The target was the sulfur carrier subunit of molybdopterin synthase from Myxococcota, a small protein involved in making the molybdenum cofactor. Its site for the antibody Fv spanned several strands, nearby loops and part of a helix, mixing hydrophobic side chains with charged ones.

Target sequence: MGITVLYFAAARDHAGTSEERFEVAAGATVAGLRAQIEERHVALAGKLGQVRFARNERFVPETEVLADGDTVAVIPPVAGG

Starting design: VH: EVKLLESGPGLVQPSQTLSLTCTVSGFSLTDFAVSWVRQPPGKGLEWIAAIFDDGSTAYNSALKSRLSINRDTSKSQVFLKMNSLQTEDTAIYFCTRLGIYLIIKYWGPGTMVTVSS VL: DIQMTQSPPSLSASLGDKVTITCQASQDVLEFLAWYQQKPGKAPRQLIRYADKLSLGTPSRFSGSGSGRDFSFSISNVASEDIASYYCLQGLTLATFGAGTKLEIK

A model of the two together, with the target as the first chain:
């Protein structure tokens, strides 16, 4: 399945890009995608524990199952709100 | 397909309360936030209020004392009330669906509200 | 509240020109800024989301850039269908629109 990942704030800085494509297995969850992101970007390894994920602009838990063509946003906590 | 449709009274008198309804389809109100934006004739866009997926609300600071936003999730409806209308409240009122935080992704066609004696 | 200062308030361009519109936020809004096109009598249309990402259906001659407080929106190769008003929106805290820029073709 093809997934587009968007990186915001500090995650964008650590990934070195704001947008990226991933291929994941059928039935993959956000947790599985997170692991692939950490493998590809060593600077993000261990830093995604406090981010929020949004699937197609809906905030979701890491147990969320992904579908082909989904966009997943990686949103670190922001100061001050 | 995401759709938003505003309905309202059209013409109201000063000092009355505006009641607007937004009927949504193609998504659940428990998954996405909805906001209201208005535009006086010939003028710019002004964000008014939002109701978030968890039912929490946010209001434009200048208008907050006159505004109330609510929803009925089972009917897929969002309601805006604005008290103490003045002629300056004459505008097209848009219902919107938000993306991440308050970034607007989808717009309804808008409904015209004229405040006139 | 965050103020958005949009410049210029109006533009007159020839077909084929490149034009640039700017927005400055009074506080850091990260990349939570979008650009909208509005034609008379119509609802606005999102062209650019999250500062620099083309929304679905936006022609590639539109572009956005910036982060934090300073943002730019450009139209390369201006066409007659680009006659519209353009607005930035910050959406990090209590959404705020810029005052708008009216684009005309001379």
């Amino acid at each position: 399945m093809g997934i587009t990942v968007l990186y915001f704030a500090a995650a964008r800085d650590h990934a070195g890009t704001s947008e990226e494509r991933f291929e994941v297995a059928a039935g993959a969850t956000v947790a599985g995608l997170r692991a692939q992101i950490e493998e590809r970007h060593v600077a993000l390894a261990g830093k995604l524990g406090q981010v929020r994920f949004a699937r197609n602009e809906r905030f979701v838990p890491e147990t969320e199952v992904l579908a082909d063509g989904d966009t997943v946003a990686v949103i670190p906590p922001v100061a001050g709100g | 397909e995401v759709k938003l449709l505003e309905s309202g009274p059209g013409l109201v008198q000063p000092s009355q309360t505006l009641s607007l309804t937004c009927t949504v389809s193609g998504f659940s109100l428990t998954d996405f936030a909805v906001s209201w934006v208005r535009q006086p004739p010939g003028k710019g866009l002004e964000w008014i209020a939002a109701i978030f997926d968890d039912g929490s609300t946010a209001y434009n600071s200048a208008l907050k004392s006159r505004l109330s936003i609510n929803r009925d999730t089972s009917k897929s409806q969002v309601f805006l009330k604005m008290n103490s209308l003045q002629t300056e409240d004459t505008a097209i009122y848009f219902c919107t669906r938000l993306g991440i935080y308050l970034i607007i992704k989808y717009w309804g066609p808008g409904t015209m509200v004229t405040v006139s004696s | 509240d965050i103020q958005m200062t949009q410049s210029p308030p109006s533009l007159s361009a020839s077909l084929g020109d490149k034009v640039t519109i700017t927005c400055q936020a009074s506080q850091d809004v990260l990349e939570f800024l979008a650009w909208y096109q509005q034609k008379p009598g119509k609802a606005p249309r999102q062209l650019i989301r999250y500062a620099d990402k083309l929304s679905l259906g936006t022609p590639s001659r539109f572009s956005g850039s910036g982060s934090g407080r300073d943002f730019s929106f450009s139209i390369s190769n201006v066409a007659s269908e680009d006659i519209a008003s353009y607005y930035c929106l910050q959406g990090l805290t209590l959404a705020t629109f810029g005052a708008g820029t009216k684009l005309e073709i001379k």

Residues are numbered sequentially along each chain, and the antibody's carry a VH or VL label. All structures and binding effects here were computed rather than measured, so they remain predictions.

In the starting model, target Phe8 was surrounded by VH Ile100, VL Glu31, VL Phe32 and VL Tyr50. Target Glu57 formed salt bridges with VH Arg97 and VH Lys105 and a hydrogen bond with VL Tyr50, while target Arg12 paired with VL Glu31 and VL Asp52. Each candidate was built on and compared with the reference, meaning the best design so far, initially the starting one.

The first candidate changed VH Asp31 to Pro and VL Lys53 to Tyr, and came out far behind in the prediction. The aspartate had rested against target Arg58, while the lysine had touched target Leu6 and hydrogen-bonded to target Ser18. No reliable pose emerged, leaving the new contacts unknown. Proline restricts a loop's backbone and tyrosine is bulkier than lysine, so either could have been responsible.

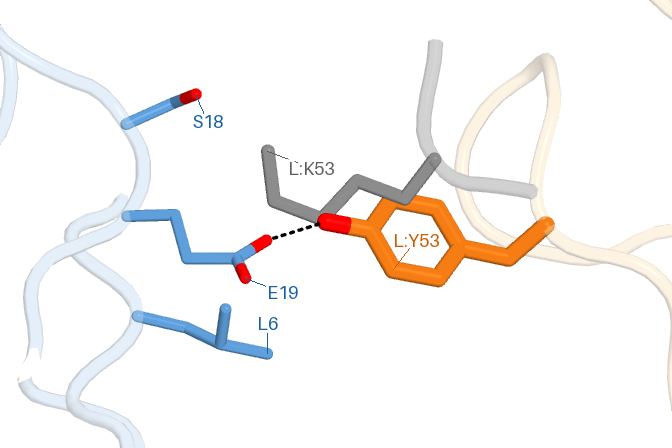
VL Lys53 to Tyr is shown near target Leu6, Ser18 and Glu19, with the old side chain gray, the new one orange and target residues blue. In every panel, a dashed line is a polar contact in that particular model; only those that persist from model to model count as bonds in the text.

Changing VL Tyr50 to Leu together with VL Asp52 to Val was predicted to be very harmful. The tyrosine had linked target Phe8 and Glu57, and the aspartate had paired with target Arg12. The candidate could not be placed with confidence, but neither hydrocarbon side chain could supply the former hydrogen bond or salt bridge, a likely reason for the loss.

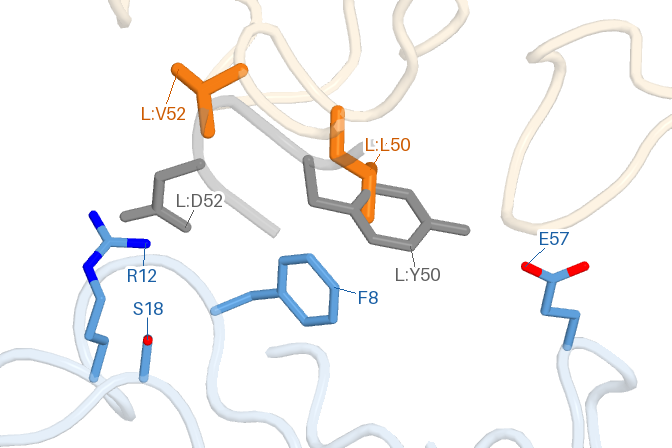
VL Tyr50 to Leu and VL Asp52 to Val appear with target Phe8, Arg12, Ser18 and Glu57.

With VH Asp31 to Met and VL Leu92 to Gln, the design underperformed in silico. Methionine still lay against target Arg58, and glutamine only grazed target Val78 and Ala79, where leucine had grazed Val78. Removing a negative charge beside an arginine may have mattered, though such similar contacts explained little.

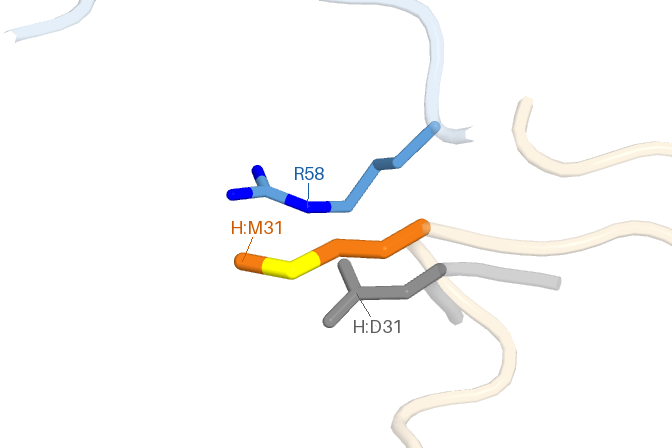
VH Asp31 to Met is drawn beside target Arg58.

The modelled interface deteriorated sharply when VH Ile100 to Val was paired with VL Lys53 to Asn. The isoleucine, in CDR-H3, had nestled against target Phe8 and Ile75, and the lysine had reached target Leu6 and Ser18. Both replacements were shorter and may have fallen short of those partners, but the pose was too uncertain to tell.

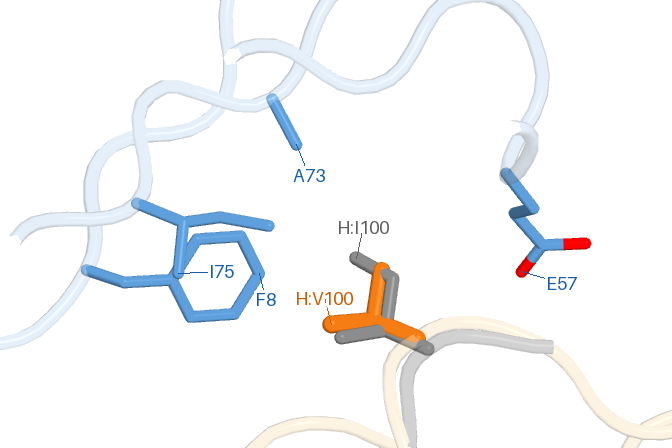
VH Ile100 to Val is shown among target Phe8, Glu57, Ala73 and Ile75.

VL Phe32 to Val, combined with VL Leu92 to Gln, was predicted to destabilize the complex. The phenylalanine, in CDR-L1, had leaned on target Phe8, whereas the leucine had hardly reached target Val78. Losing contact between aromatic rings was a plausible cause, although there was no dependable pose and neither edit was tested alone.

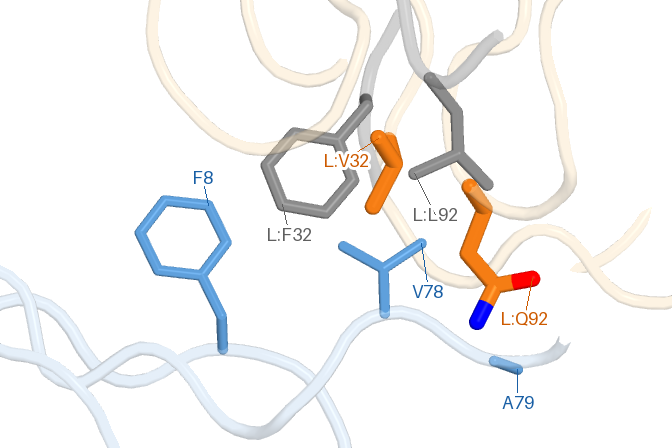
VL Phe32 to Val and VL Leu92 to Gln appear with target Phe8, Val78 and Ala79.

The next candidate carried VH Lys105 to Asn and VL Leu30 to Ile, and came out far ahead in the prediction. Asparagine replaced the lysine's salt bridge to target Glu57 with a hydrogen bond. That glutamate also lost its bridge to VH Arg97 and gained one to the framework residue VL Arg49. In CDR-L1, isoleucine kept the leucine's contact with target Val78 and added target Ala9.

The gain may have come from a better arrangement of polar partners around the glutamate, a snugger hydrophobic fit, or both. Evidently, giving up a salt bridge did not have to cost predicted affinity. Both edits were carried forward in the new reference.

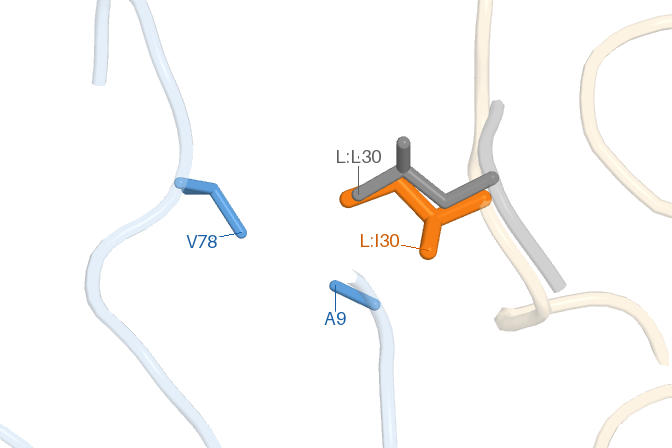
VL Leu30 to Ile is drawn with target Ala9 and Val78.

On its own, VH Asn105 to Asp was predicted to be harmful. The hydrogen bond to target Glu57 gave way to a negative charge close to that glutamate, and a new contact between VH Ile100 and target Phe59 did not compensate. Asparagine and aspartate have nearly the same shape, so the comparison pointed to charge repulsion and the loss of a hydrogen bond donor.

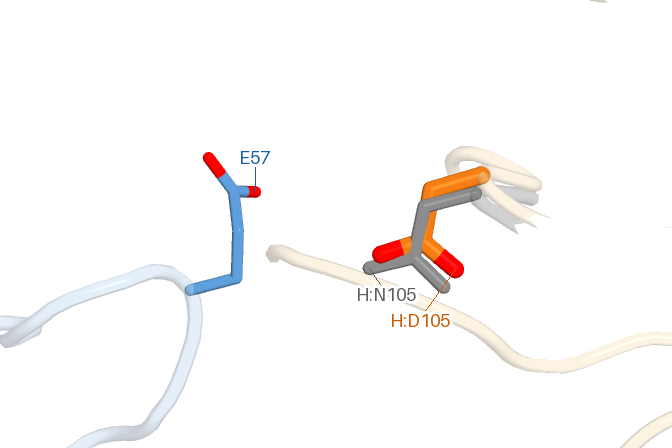
VH Asn105 to Asp is shown next to target Glu57.

A candidate with VH Ile100 to Thr and VL Tyr50 to Pro underperformed badly in silico. In the reference, the isoleucine had touched target Phe8, Ala54 and Ile75, while the tyrosine had met target Phe8 and hydrogen-bonded to target Glu57. No trustworthy pose was found. Threonine probably suited the hydrophobic patch poorly, and proline offered neither an aromatic ring nor a hydroxyl.

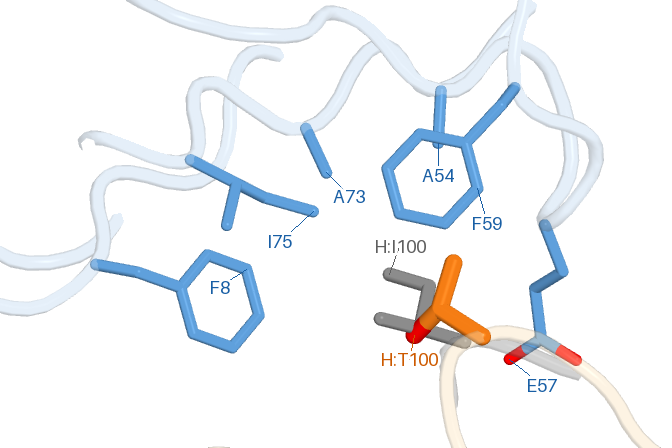
VH Ile100 to Thr is laid onto the earlier design's pose, among target Phe8, Ala54, Glu57, Phe59, Ala73 and Ile75.

Together, VH Gly99 to Arg and VL Ile30 to Tyr were predicted to destabilize the complex greatly. Arginine formed a salt bridge with target Glu57, which glycine had only brushed, and tyrosine kept the contacts with target Ala9 and Val78. Elsewhere, VH Asp53 gained a bridge to target Arg52, and VH Tyr101 a hydrogen bond to the backbone of target Pro76.

However, VH Ile100 lost target Ala54, VH Tyr101 lost target Phe59, and VL Tyr50 lost its hydrogen bond to target Glu57. The larger side chains seemed to have bought new polar contacts at the expense of a better existing fit.

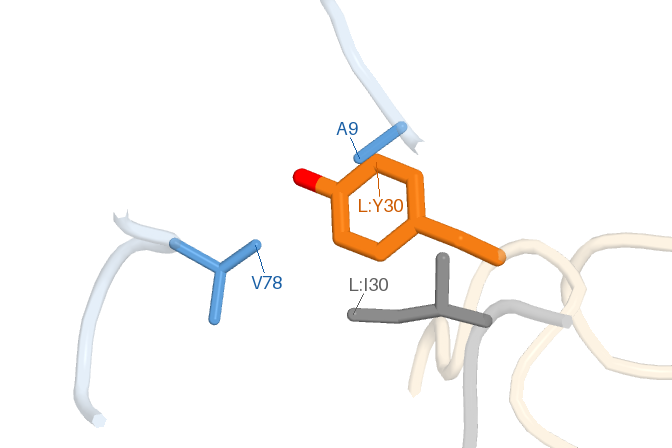
VL Ile30 to Tyr appears beside target Ala9 and Val78.

Trimming VL Ile30 to Val was predicted to be harmless, leaving the design about level with the reference. Valine touched target Ala9 and Val78 just as isoleucine had. Both are hydrophobic and branch at the beta carbon, which suggested that isoleucine's extra carbon added little. The reference kept isoleucine.

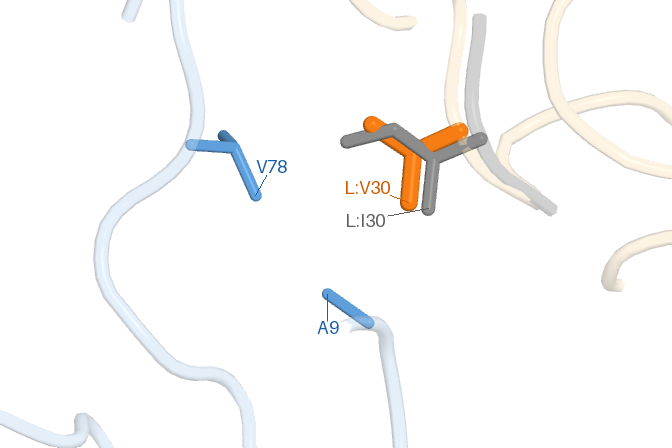
VL Ile30 to Val is shown with target Ala9 and Val78.

After VL Phe32 to Ile and VL Tyr50 to Thr, the modelled interface deteriorated severely. Both original rings had lain against target Phe8, and the tyrosine had also bonded to target Glu57. The new contacts could not be established. As with earlier edits at these positions, the result was consistent with a need for aromatic side chains around target Phe8.

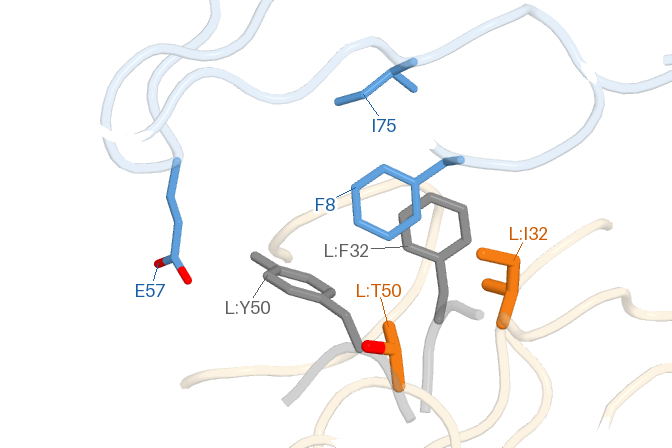
VL Tyr50 to Thr and VL Phe32 to Ile are drawn with target Phe8, Glu57 and Ile75.

Pairing VH Tyr101 to Arg with VL Phe32 to Leu put the design far behind in the prediction. The tyrosine had covered target Phe59 and Ile75, whereas arginine instead hydrogen-bonded to the backbone of target Gly81. Leucine scarcely reached target Phe8, the phenylalanine's partner. VH Ile100 also lost target Ala54, and VL Tyr50 no longer pressed against target Glu57. The new bond apparently could not repay so much lost packing.

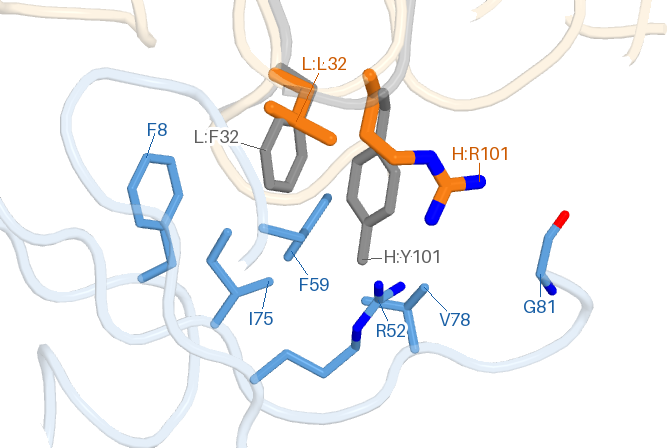
VH Tyr101 to Arg and VL Phe32 to Leu appear with target Phe8, Arg52, Phe59, Ile75, Val78 and Gly81.

The single edit VL Ile30 to Thr underperformed in silico. Threonine held on to target Ala9 but lost target Val78, and VH Ile100 slipped off target Ala54. Threonine resembles the tolerated valine with a hydroxyl in place of a methyl group, so polarity was a likelier cause than size.

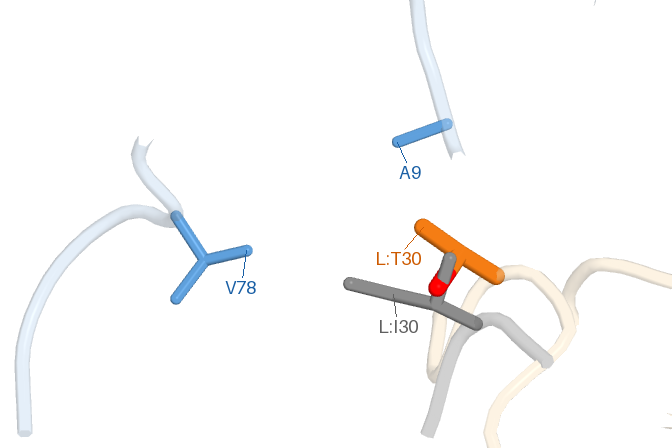
VL Ile30 to Thr is drawn near target Ala9 and Val78.

In CDR-H1, VH Phe32 to Tyr was predicted to stabilize the complex. The ring stayed against target Arg58, and the residue gained a hydrogen bond to the backbone of target Asn56. Because the edit added only a hydroxyl, that bond was the probable source of the benefit, obtained without giving up the ring's contact. This candidate became the reference.

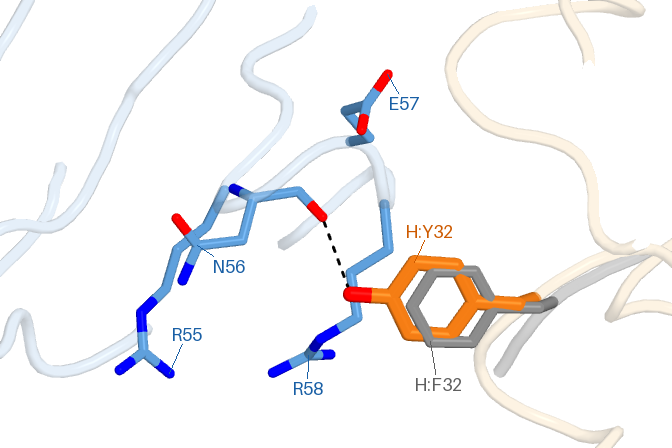
VH Phe32 to Tyr is shown with target Arg55, Asn56, Glu57 and Arg58.

Within CDR-H3, VH Gly99 to Asp plus VH Tyr101 to Phe was predicted to be strongly harmful. The glycine had sat at the edge of target Glu57, and the tyrosine had rested on target Phe59, Ile75 and Val78. The candidate had no convincing pose. Aspartate may have crowded the loop or repelled the glutamate, though a role for the missing hydroxyl could not be excluded.

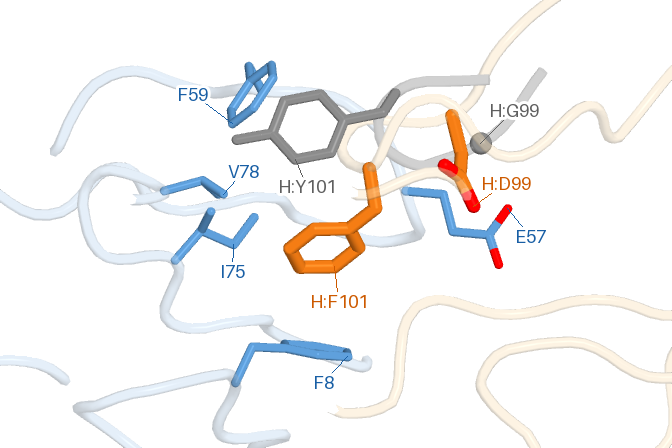
VH Tyr101 to Phe and VH Gly99 to Asp appear among target Phe8, Glu57, Phe59, Ile75 and Val78.

With VH Ala33 to Gly and VL Thr93 to His, the modelled interface improved. Neither alanine nor glycine made a lasting contact with the target, nor had the threonine, and histidine only skimmed target Ala79. The contacts did not explain the gain, and neither edit could be credited alone. Both entered the reference.

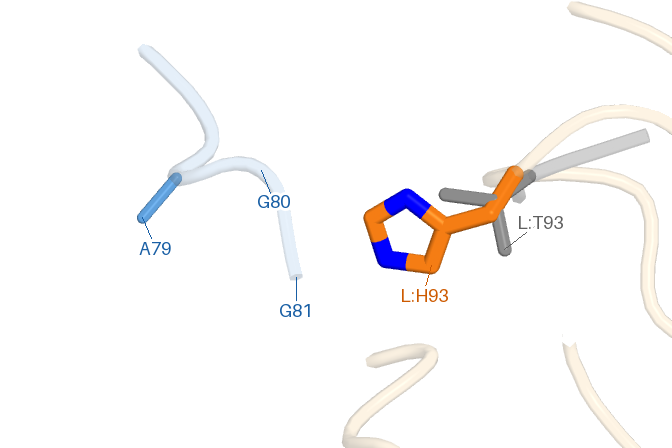
VL Thr93 to His is drawn near target Ala79, Gly80 and Gly81.

Changing VH Gly99 to Phe left the candidate far behind in the prediction. Where glycine had merely brushed target Glu57, the ring pressed on target Ala54, Glu57 and Ile75, and the pose shifted. VH Tyr32 moved its backbone hydrogen bond from target Asn56 to Glu57, VH Asp53 paired with target Arg52, and VH Tyr101 bonded to the backbone of target Pro76. Meanwhile, VH Asp31 lost a salt bridge to target Arg58 and VH Ile100 lost target Ala54.

Several of these changes had also accompanied arginine at this position. Candidates with a positive, a negative and an aromatic replacement all fared poorly, suggesting that the loop needed glycine's small size or flexibility, although only phenylalanine was tested alone.

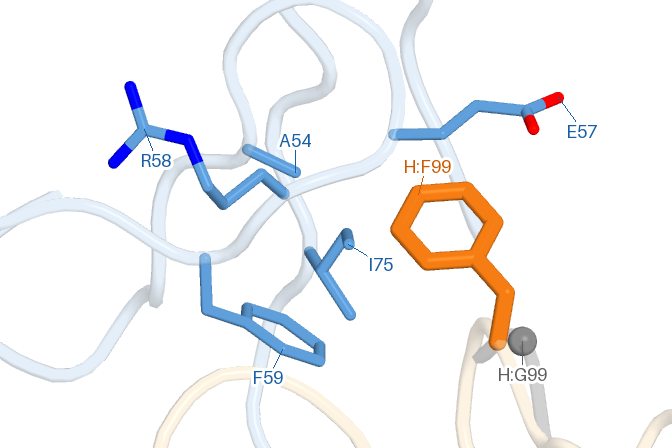
VH Gly99 to Phe is shown with the old binder laid onto the new pose, beside target Ala54, Glu57, Arg58, Phe59 and Ile75.

The best design overall combined VH Phe32 to Tyr, VH Ala33 to Gly, VH Lys105 to Asn, VL Leu30 to Ile and VL Thr93 to His. It far outperformed the starting design in silico, and its interface was modelled with confidence.

Final design: VH: EVKLLESGPGLVQPSQTLSLTCTVSGFSLTDYGVSWVRQPPGKGLEWIAAIFDDGSTAYNSALKSRLSINRDTSKSQVFLKMNSLQTEDTAIYFCTRLGIYLIINYWGPGTMVTVSS VL: DIQMTQSPPSLSASLGDKVTITCQASQDVIEFLAWYQQKPGKAPRQLIRYADKLSLGTPSRFSGSGSGRDFSFSISNVASEDIASYYCLQGLHLATFGAGTKLEIK

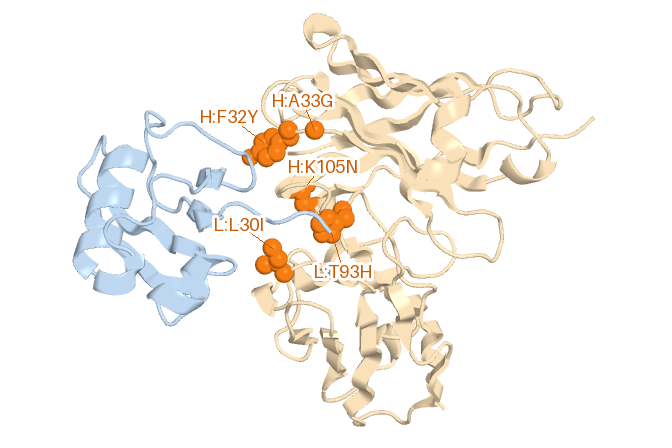
The whole final complex is shown with the target pale blue, the binder pale orange and the side chains that differ from the start as orange spheres.

Against this target, the predictions favored a hydrophobic center, with aromatic VL Phe32 and VL Tyr50 on target Phe8, and VH Ile100 and VH Tyr101 on target Phe59 and Ile75. These positions were only edited alongside others, so their individual importance remained inferred. At VL position 30, facing target Ala9 and Val78, the preference was for a nonpolar, beta-branched side chain, either isoleucine or valine.

Around target Glu57, the favored arrangement was hydrogen bonds from VH Asn105 and VL Tyr50 with a salt bridge from VL Arg49, while VH Tyr32 reached the neighboring backbone at target Asn56. The best model also paired VH Asp31 with target Arg58, VL Glu31 with target Arg12, and VL Lys53 with target Ser18. The predictions argued against an acidic residue near target Glu57, a polar one at VL position 30, the removal of rings around target Phe8, and the replacement of VH Gly99, even when a larger residue offered new contacts.